User: The target is an anti-sigma regulatory factor (Ser/Thr protein kinase) from Rugosimonospora: MASGSANWQEPPFVTMQRLTATDLDRVRQLITRITGLAGLEPDRVARLTLAVNEIATNAIQHGGGEAGVTIQIEADQVVIEVNDTGPGIPTDIAVDLPEPEATHGRGLWLANQLCDEVQLRSGATGTLVRLVMALA

The starting nanobody is: QVQLQESGGGLVQPGGSLRLSCTASESSSGIFLEGWYRQISGKERELVARINIPGGKTDYSDSVKGRFTITRDNTKNTVYLQMNSLKRGDTAVYYCNAYYVEDLDLIEIWGQGTQVTVSS

Co-folded model of the target and the binder:
């Protein structure tokens, strides 16, 4: 089942691909500015930014050195997705995905403490983490 | 590179209506947080209305709430400000504002401004 199907009908406002470790400071600044402008309160901006930083760092370290980040502002929420491209694995093995804590455990646990909702999809084409913060 | 083109300003009597339009030169860059600001003579530029889009949360200054409505037509890449029940205090230059991202930089863009004059 595709976790992104709930919001895949609305295109992301910002898509950043092939991000490396040297891009993370700029990505954090961008997320902070965009989500703040969207009306997310400062404490929640800080929490979301920290969560994204942890997830993206893990994605870069364990996903082949690059990650993608998307930012979507919806009517009542901000959604950020972080993806990596893992090693090529046949798609027929996708149903035997590793446990989330095996690859992103600390970062994912932290994201769940910081964000309103966290969703994880991991498969042959890589890992996707979806982070949600309600607006007002 | 992205430009905002404003139109629809003019002279109107108190109680009248005007509709301002703001069209972006490109839609593929993910233009967002579109809004209208105004500068009343002798005052600082102030927010009038903003829309997060699409289908997004709208925000209005207290002085225009209930009289002005911001909407977006995605098919025309255009944001509208419907101004009803205009008052002399609404006389100002109205500016369209939006944001987009280019090469990991957040870019703020403004239109040229359109004059709205409410007088008898």
């Amino acid at each position: 089942m595709a976790s992104g199907s709930a919001n895949w009908q609305e295109p992301p406002f910002v898509t950043m691909q092939r991000l490396t470790a040297t891009d993370l400071d700029r990505v954090r600044q961008l997320i902070t500015r965009i989500t703040g402008l969207a009306g997310l309160e400062p404490d929640r901006v800080a929490r979301l930014t920290l969560a994204v930083n942890e997830i993206a760092t893990n994605a870069i370290q364990h996903g082949g050195g690059e990650a993608g980040v998307t930012i979507q502002i919806e009517a009542d929420q901000v959604v950020i997705e972080v993806n990596d491209t893992g090693p090529g694995i046949p798609t027929d093995i996708a149903v035997d995905l590793p446990e989330p804590e095996a690859t992103h455990g600390r970062g994912l646990w932290l994201a769940n403490q910081l964000c309103d909702e966290v969703q994880l999809r991991s498969g042959a084409t890589g890992t996707l983490v979806r982070l949600v913060m309600a607006l007002a | 590179q992205v430009q905002l083109q404003e139109s629809g300003g003019g002279l109107v009597q108190p109680g009248g209506s005007l509709r301002l339009s703001c069209t972006a030169s490109e839609s593929s860059s993910g233009i967002f947080l579109e809004g209208w600001y105004r500068q009343i003579s002798g005052k600082e530029r102030e927010l009038v209305a903003r829309i997060n889009i699409p289908g997004g949360k709208t925000d209005y200054s207290d002085s225009v709430k209930g009289r002005f409505t911001i909407t977006r037509d995605n098919t025309k890449n255009t944001v509208y400000l419907q101004m009803n029940s205009l008052k002399r205090g609404d006389t100002a230059v109205y500016y369209c504002n939006a944001y987009y991202v280019e090469d990991l930089d957040l870019i703020e863009i403004w239109g040229q401004g359109t004059q709205v004059t409410v007088s008898s």

How does it sit?

Expert: The structures and effects described here come from computation, not experiment. Numbering runs sequentially along each chain, without an antibody scheme.

The nanobody's CDR3 loop lies along a target helix, setting Tyr99, Val101, Leu104 and Leu106 against a largely hydrophobic surface, while its Asp103 and Asp105 engage target Arg26. From CDR1, Phe32 and Leu33 cover target Phe13, Ile34 and Leu37. This is our first baseline.

User: In CDR3, Tyr99 rests on target Leu37, and Leu104 nestles among target Met16, Leu19, Asp23, Arg26 and Val27. Would the p.Tyr99Phe/p.Leu104Arg mutant bind less well than the baseline?

Expert: Yes, it is predicted to bind far less well. No reliable binding arrangement emerges. A positive charge plausibly suits neither the greasy pocket nor target Arg26, though the other swap may contribute.

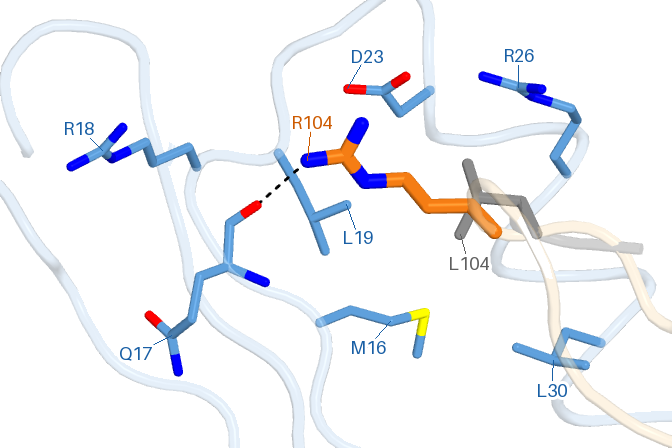
The p.Leu104Arg swap, old side chain gray and new orange, with target residues including Met16, Leu19 and Arg26 in blue. Only one of the repeated predictions is pictured each time, with dashes for its possible hydrogen bonds; a bond that most other predictions lack is treated as absent in the text.

User: Phe32 in CDR1 touches target Phe13 and Ile34, while Pro54 in CDR2 has no stable partner. Would p.Phe32Leu/p.Pro54Gln disrupt binding?

Expert: Yes, predicted binding is weaker. The nanobody cannot be placed with confidence, so losing an aromatic ring or proline's rigidity are only possible causes.

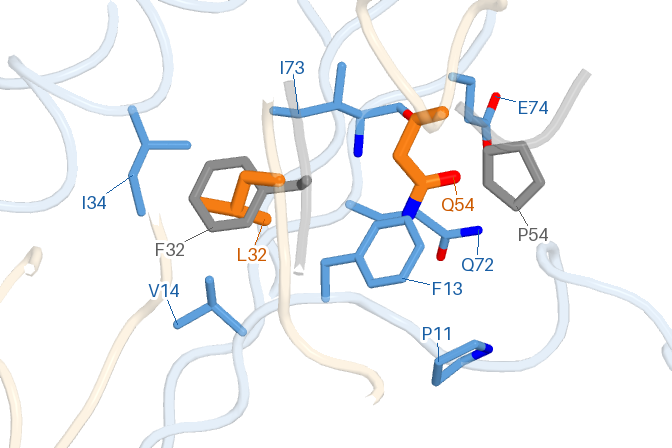
The p.Phe32Leu/p.Pro54Gln swaps with target Pro11, Phe13 and Ile34.

User: Asn52 in CDR2 grazes target Ala38 and Ile73. Explain what changing it alongside Phe32, as p.Phe32Tyr/p.Asn52Ile, does to binding.

Expert: It greatly enhances predicted binding, making this the baseline. Tyr32 meets target Phe13, Ile52 settles against target Ala38, and Leu106 gains a backbone hydrogen bond to target Arg33. Isoleucine probably suits alanine's methyl group better than a polar amide does, but this mutant cannot separate the swaps.

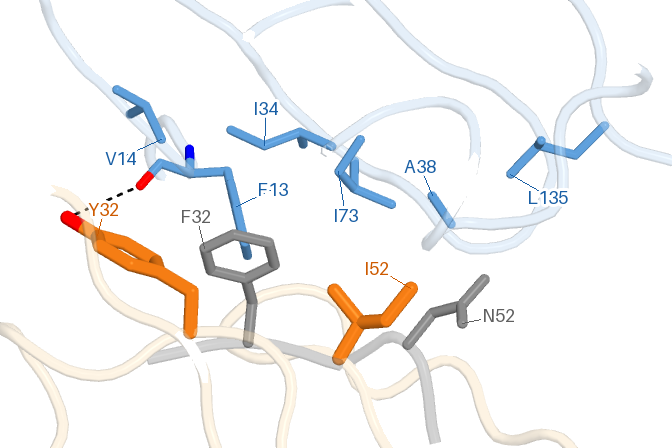
The p.Phe32Tyr/p.Asn52Ile swaps with target Phe13, Ile34 and Ala38.

User: In CDR2, Pro54 now lies against target Pro11 and Phe13, and Gly55 brushes target Ile73. Could you check whether p.Pro54Arg/p.Gly55Tyr gives the target a stronger partner?

Expert: No, a much weaker one is predicted. Arg54 forms a salt bridge with target Glu10, and Tyr55 hydrogen-bonds to the backbone of target Ile73. These contacts do not explain the loss; perhaps the loop's shape depends on proline or glycine.

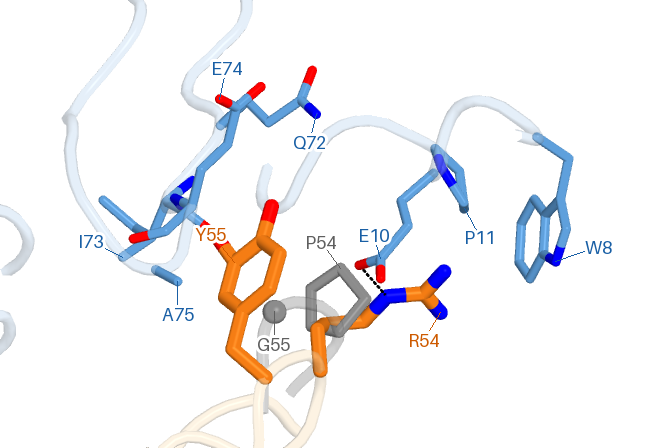
The p.Pro54Arg/p.Gly55Tyr swaps with target Glu10, Pro11 and Ile73.

User: Glu34 in CDR1 makes no lasting contact, and Lys57 in CDR2 just reaches target Ala75. Estimate whether p.Glu34Met/p.Lys57Arg improves, impairs or maintains binding.

Expert: It is expected to improve binding, and both swaps join the baseline. Arg57 lies against target Ala75 and Leu135 and hydrogen-bonds to the Ala75 backbone. Met34 has no regular partner, and Asp103 loses its backbone bond to target Arg26. Arginine's broad guanidinium group may help, though an indirect effect of methionine is possible.

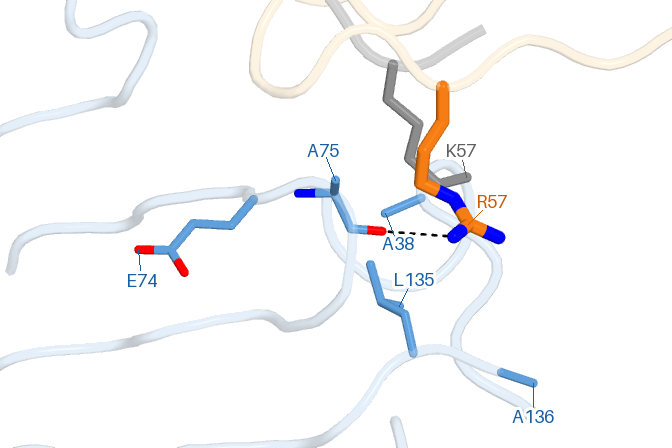
The p.Lys57Arg swap with target Ala75 and Leu135.

User: Tyr32 now touches target Ile34, Leu37 and Ile73, hydrogen-bonding to the Ile34 backbone. Would reverting it and the unengaged Met34, as p.Tyr32Phe/p.Met34Glu, make the nanobody bind less well?

Expert: No, it is predicted to bind about as well, and the baseline stays. Phe32 covers target Phe13, Ile34, Leu37 and Ala38, which may offset the missing hydrogen bond.

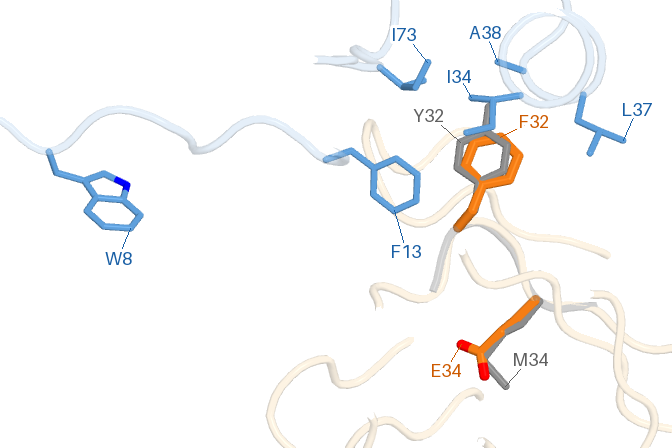
The p.Tyr32Phe/p.Met34Glu swaps with target Phe13, Ile34 and Leu37.

User: Ser29 in CDR1 has no consistent contact, while Ile52 sits on target Ala38. Would p.Ser29His/p.Ile52Arg disrupt binding?

Expert: Yes, modelled binding is severely disrupted. His29 stays unengaged and Arg52 still reaches target Ala38, but Arg57 loses its packing against target Ala75 and Leu135. A long, charged side chain at this nonpolar spot may displace its neighbour.

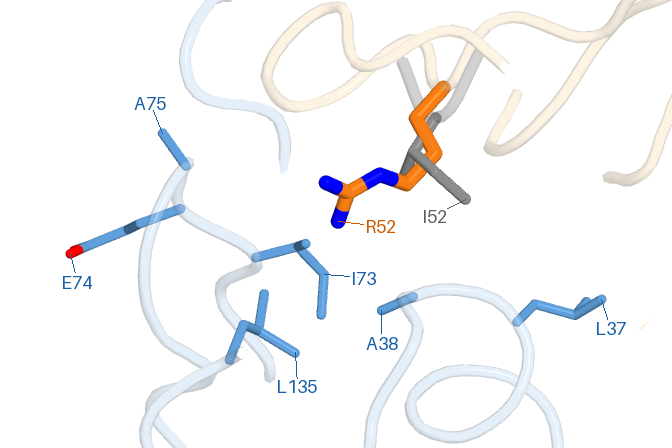
The p.Ile52Arg swap with target Ala38, Ala75 and Leu135.

User: Ser28 in CDR1 lacks a steady partner, and Val101 in CDR3 touches target Val14 and Leu30. Explain what p.Ser28Asn/p.Val101Ala does.

Expert: It sharply impairs predicted binding. No dependable placement is found, but alanine may be too small to fill valine's hydrophobic space.

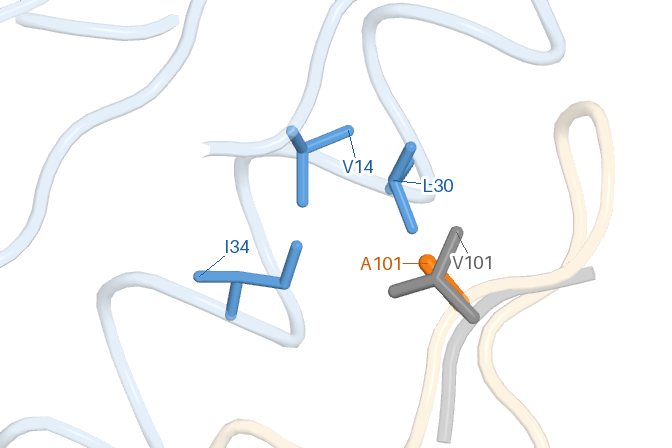
The p.Val101Ala swap with target Val14, Leu30 and Ile34.

User: In CDR2, Ile53 leans on target Trp8, and Gly55 skims target Ile73, Glu74 and Ala75. Could you check whether p.Ile53Val/p.Gly55Tyr makes a stronger partner?

Expert: No, the prediction is a weaker one. Val53 keeps target Trp8, and Tyr55 adds packing and a hydrogen bond to target Gln72. However, Pro54 loses target Ile73 and Arg57 loses target Leu135, suggesting that bulk in place of glycine unsettles the loop.

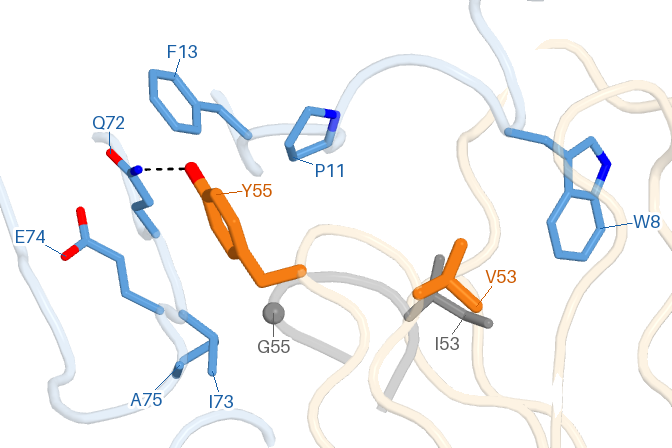
The p.Ile53Val/p.Gly55Tyr swaps with target Trp8, Gln72 and Ile73.

User: With Ser28 unengaged and Tyr99 against target Leu37, estimate whether p.Ser28Gly/p.Tyr99Ser improves, impairs or maintains binding.

Expert: It is expected to impair binding heavily. Gly28 grazes target Trp8, Ser99 holds nothing, and the nanobody shifts, losing the hydrogen bonds from Tyr32 and Arg57 to the target backbone. The Tyr99 ring may brace the original orientation.

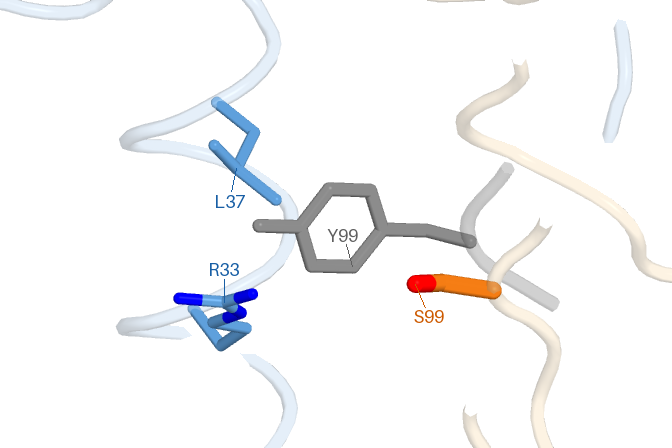
The p.Tyr99Ser swap with target Arg33 and Leu37.

User: Arg50 in CDR2 lightly touches target Leu37. Leu106 lies against target Arg33 and Ile34, with a backbone bond to the former. Is p.Arg50Phe/p.Leu106Asp likely to strengthen binding?

Expert: No, computed binding is far weaker. There is no trustworthy bound structure. Even with target Arg33 nearby, burying aspartate beside target Ile34 is probably costly, and losing Arg50 could also matter.

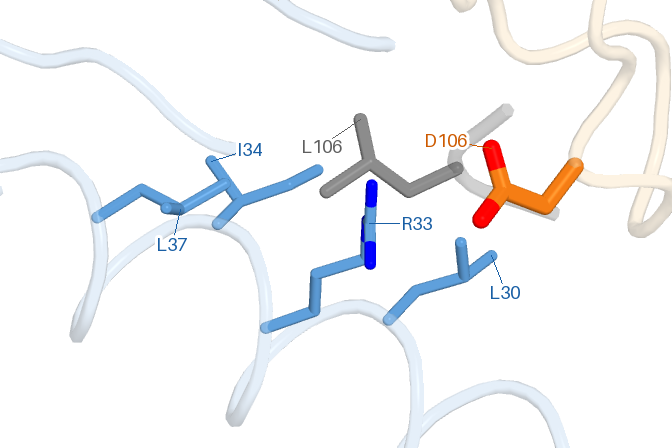
The p.Leu106Asp swap with target Leu30, Arg33 and Ile34.

User: Tyr99 still meets target Leu37, and Leu104 fills the pocket containing target Val27. Would the p.Tyr99Phe/p.Leu104Tyr mutant bind less well?

Expert: Yes, far less well in the prediction. Phe99 keeps target Leu37, but Tyr104 misses target Val27, and Asp103 loses the salt bridge it makes with target Arg26 in the baseline. The pocket may fit branched leucine better than a flat ring.

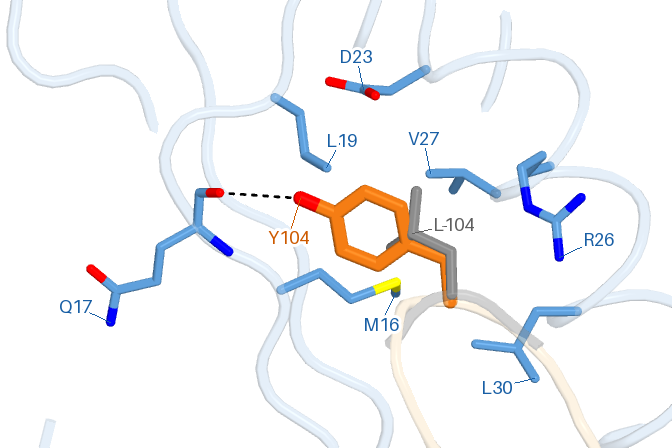
The p.Leu104Tyr swap with target Met16, Arg26 and Val27.

User: Both Tyr32 and Tyr99 touch target Leu37, and Tyr32 also holds target Ile34 and Ile73. Would p.Tyr32Val/p.Tyr99Phe disrupt binding?

Expert: Yes, a large loss is predicted. Val32 touches target Phe13 and Ile34 without reaching Leu37 or Ile73, so it may be too short. Phe99 keeps its contact, yet every mutant carrying it fares badly, so the missing hydroxyl could matter too.

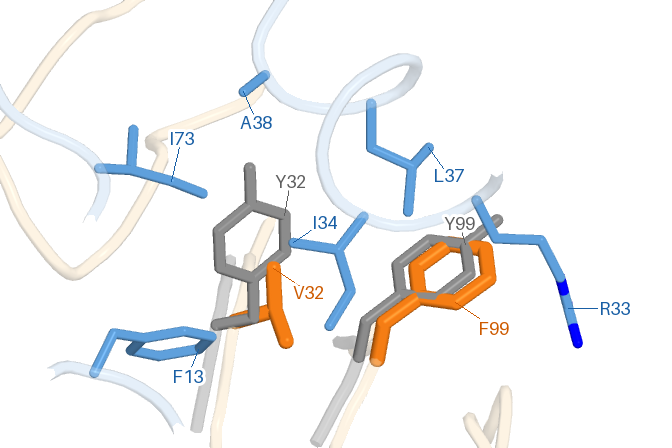
The p.Tyr32Val/p.Tyr99Phe swaps with target Phe13, Ile34 and Leu37.

User: Tyr32 and Leu106 both press against target Ile34. Explain what p.Tyr32Leu/p.Leu106Trp does to binding.

Expert: It greatly impairs modelled binding. Leu32 meets target Phe13, Ile34 and Leu37, and Trp106 spreads over target Leu30, Arg33, Ile34 and Leu37. Both positions lose their hydrogen bonds, and Arg57 releases target Ala75 and Leu135. Extra hydrophobic contact apparently cannot make up for a poorer overall fit.

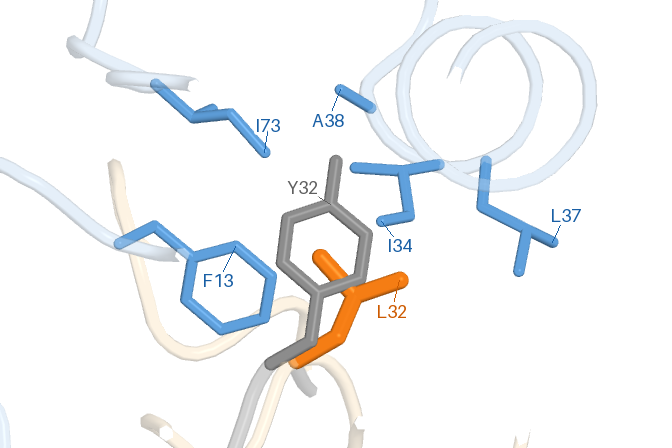
The p.Tyr32Leu swap with target Phe13, Ile34 and Leu37.

User: Tyr32 and Arg57 hydrogen-bond to the backbones of target Ile34 and Ala75, respectively. Is p.Tyr32Phe/p.Arg57Lys likely to strengthen binding?

Expert: No, it is predicted to be roughly neutral, so the baseline stands. Lys57 only brushes target Ala38 and Gly39, while Phe32 covers target Phe13, Ile34, Leu37, Ala38 and Ile73, possibly compensating.

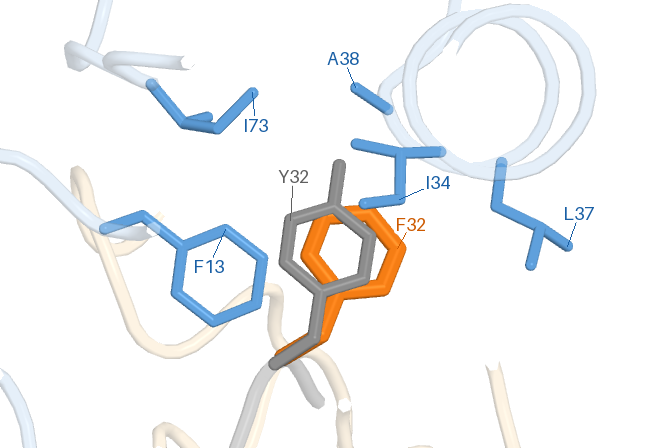
The p.Tyr32Phe swap with target Phe13, Ile34 and Ile73.

User: Which design comes out best, and what does this target want?

Expert: The best carries p.Phe32Tyr/p.Glu34Met/p.Asn52Ile/p.Lys57Arg. It is predicted to bind far better than the start, with moderate confidence in its interface: QVQLQESGGGLVQPGGSLRLSCTASESSSGIYLMGWYRQISGKERELVARIIIPGGRTDYSDSVKGRFTITRDNTKNTVYLQMNSLKRGDTAVYYCNAYYVEDLDLIEIWGQGTQVTVSS

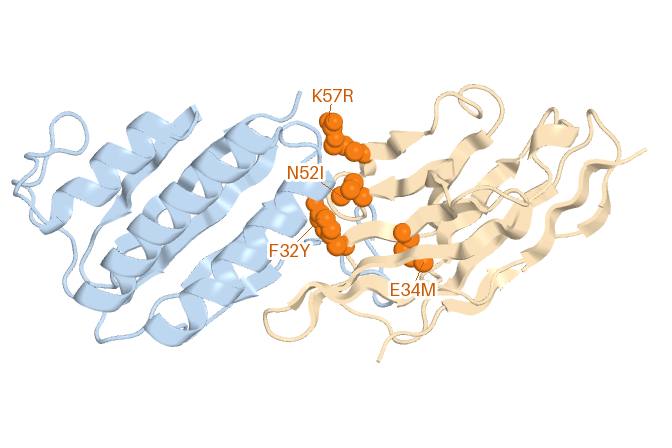
The final complex, target pale blue and nanobody pale orange, with side chains that differ from the start as orange spheres.

The predictions favor closely fitted hydrophobic side chains in CDR3: Leu104 in the target's Met16, Leu19 and Val27 pocket, Val101 on target Val14 and Leu30, Leu106 on target Arg33 and Ile34, and Tyr99 on target Leu37. Nanobody Asp103 and Asp105 pair with target Arg26, though no mutant tests them.

They also favor an aromatic ring at nanobody position 32, either tyrosine or phenylalanine, and Ile52 against target Ala38. Ile52 is the only change shared by the best design and both its near equals, making it the likeliest source of the gain. Met34 and Arg57 can each be reverted alongside Tyr32 with little effect.

They disfavor charge at nanobody positions 52, 104 and 106, large rings at 55, 104 and 106, aliphatic replacements at 32, and small residues at 99 and 101. Because the swaps come in pairs, each of these preferences remains an inference.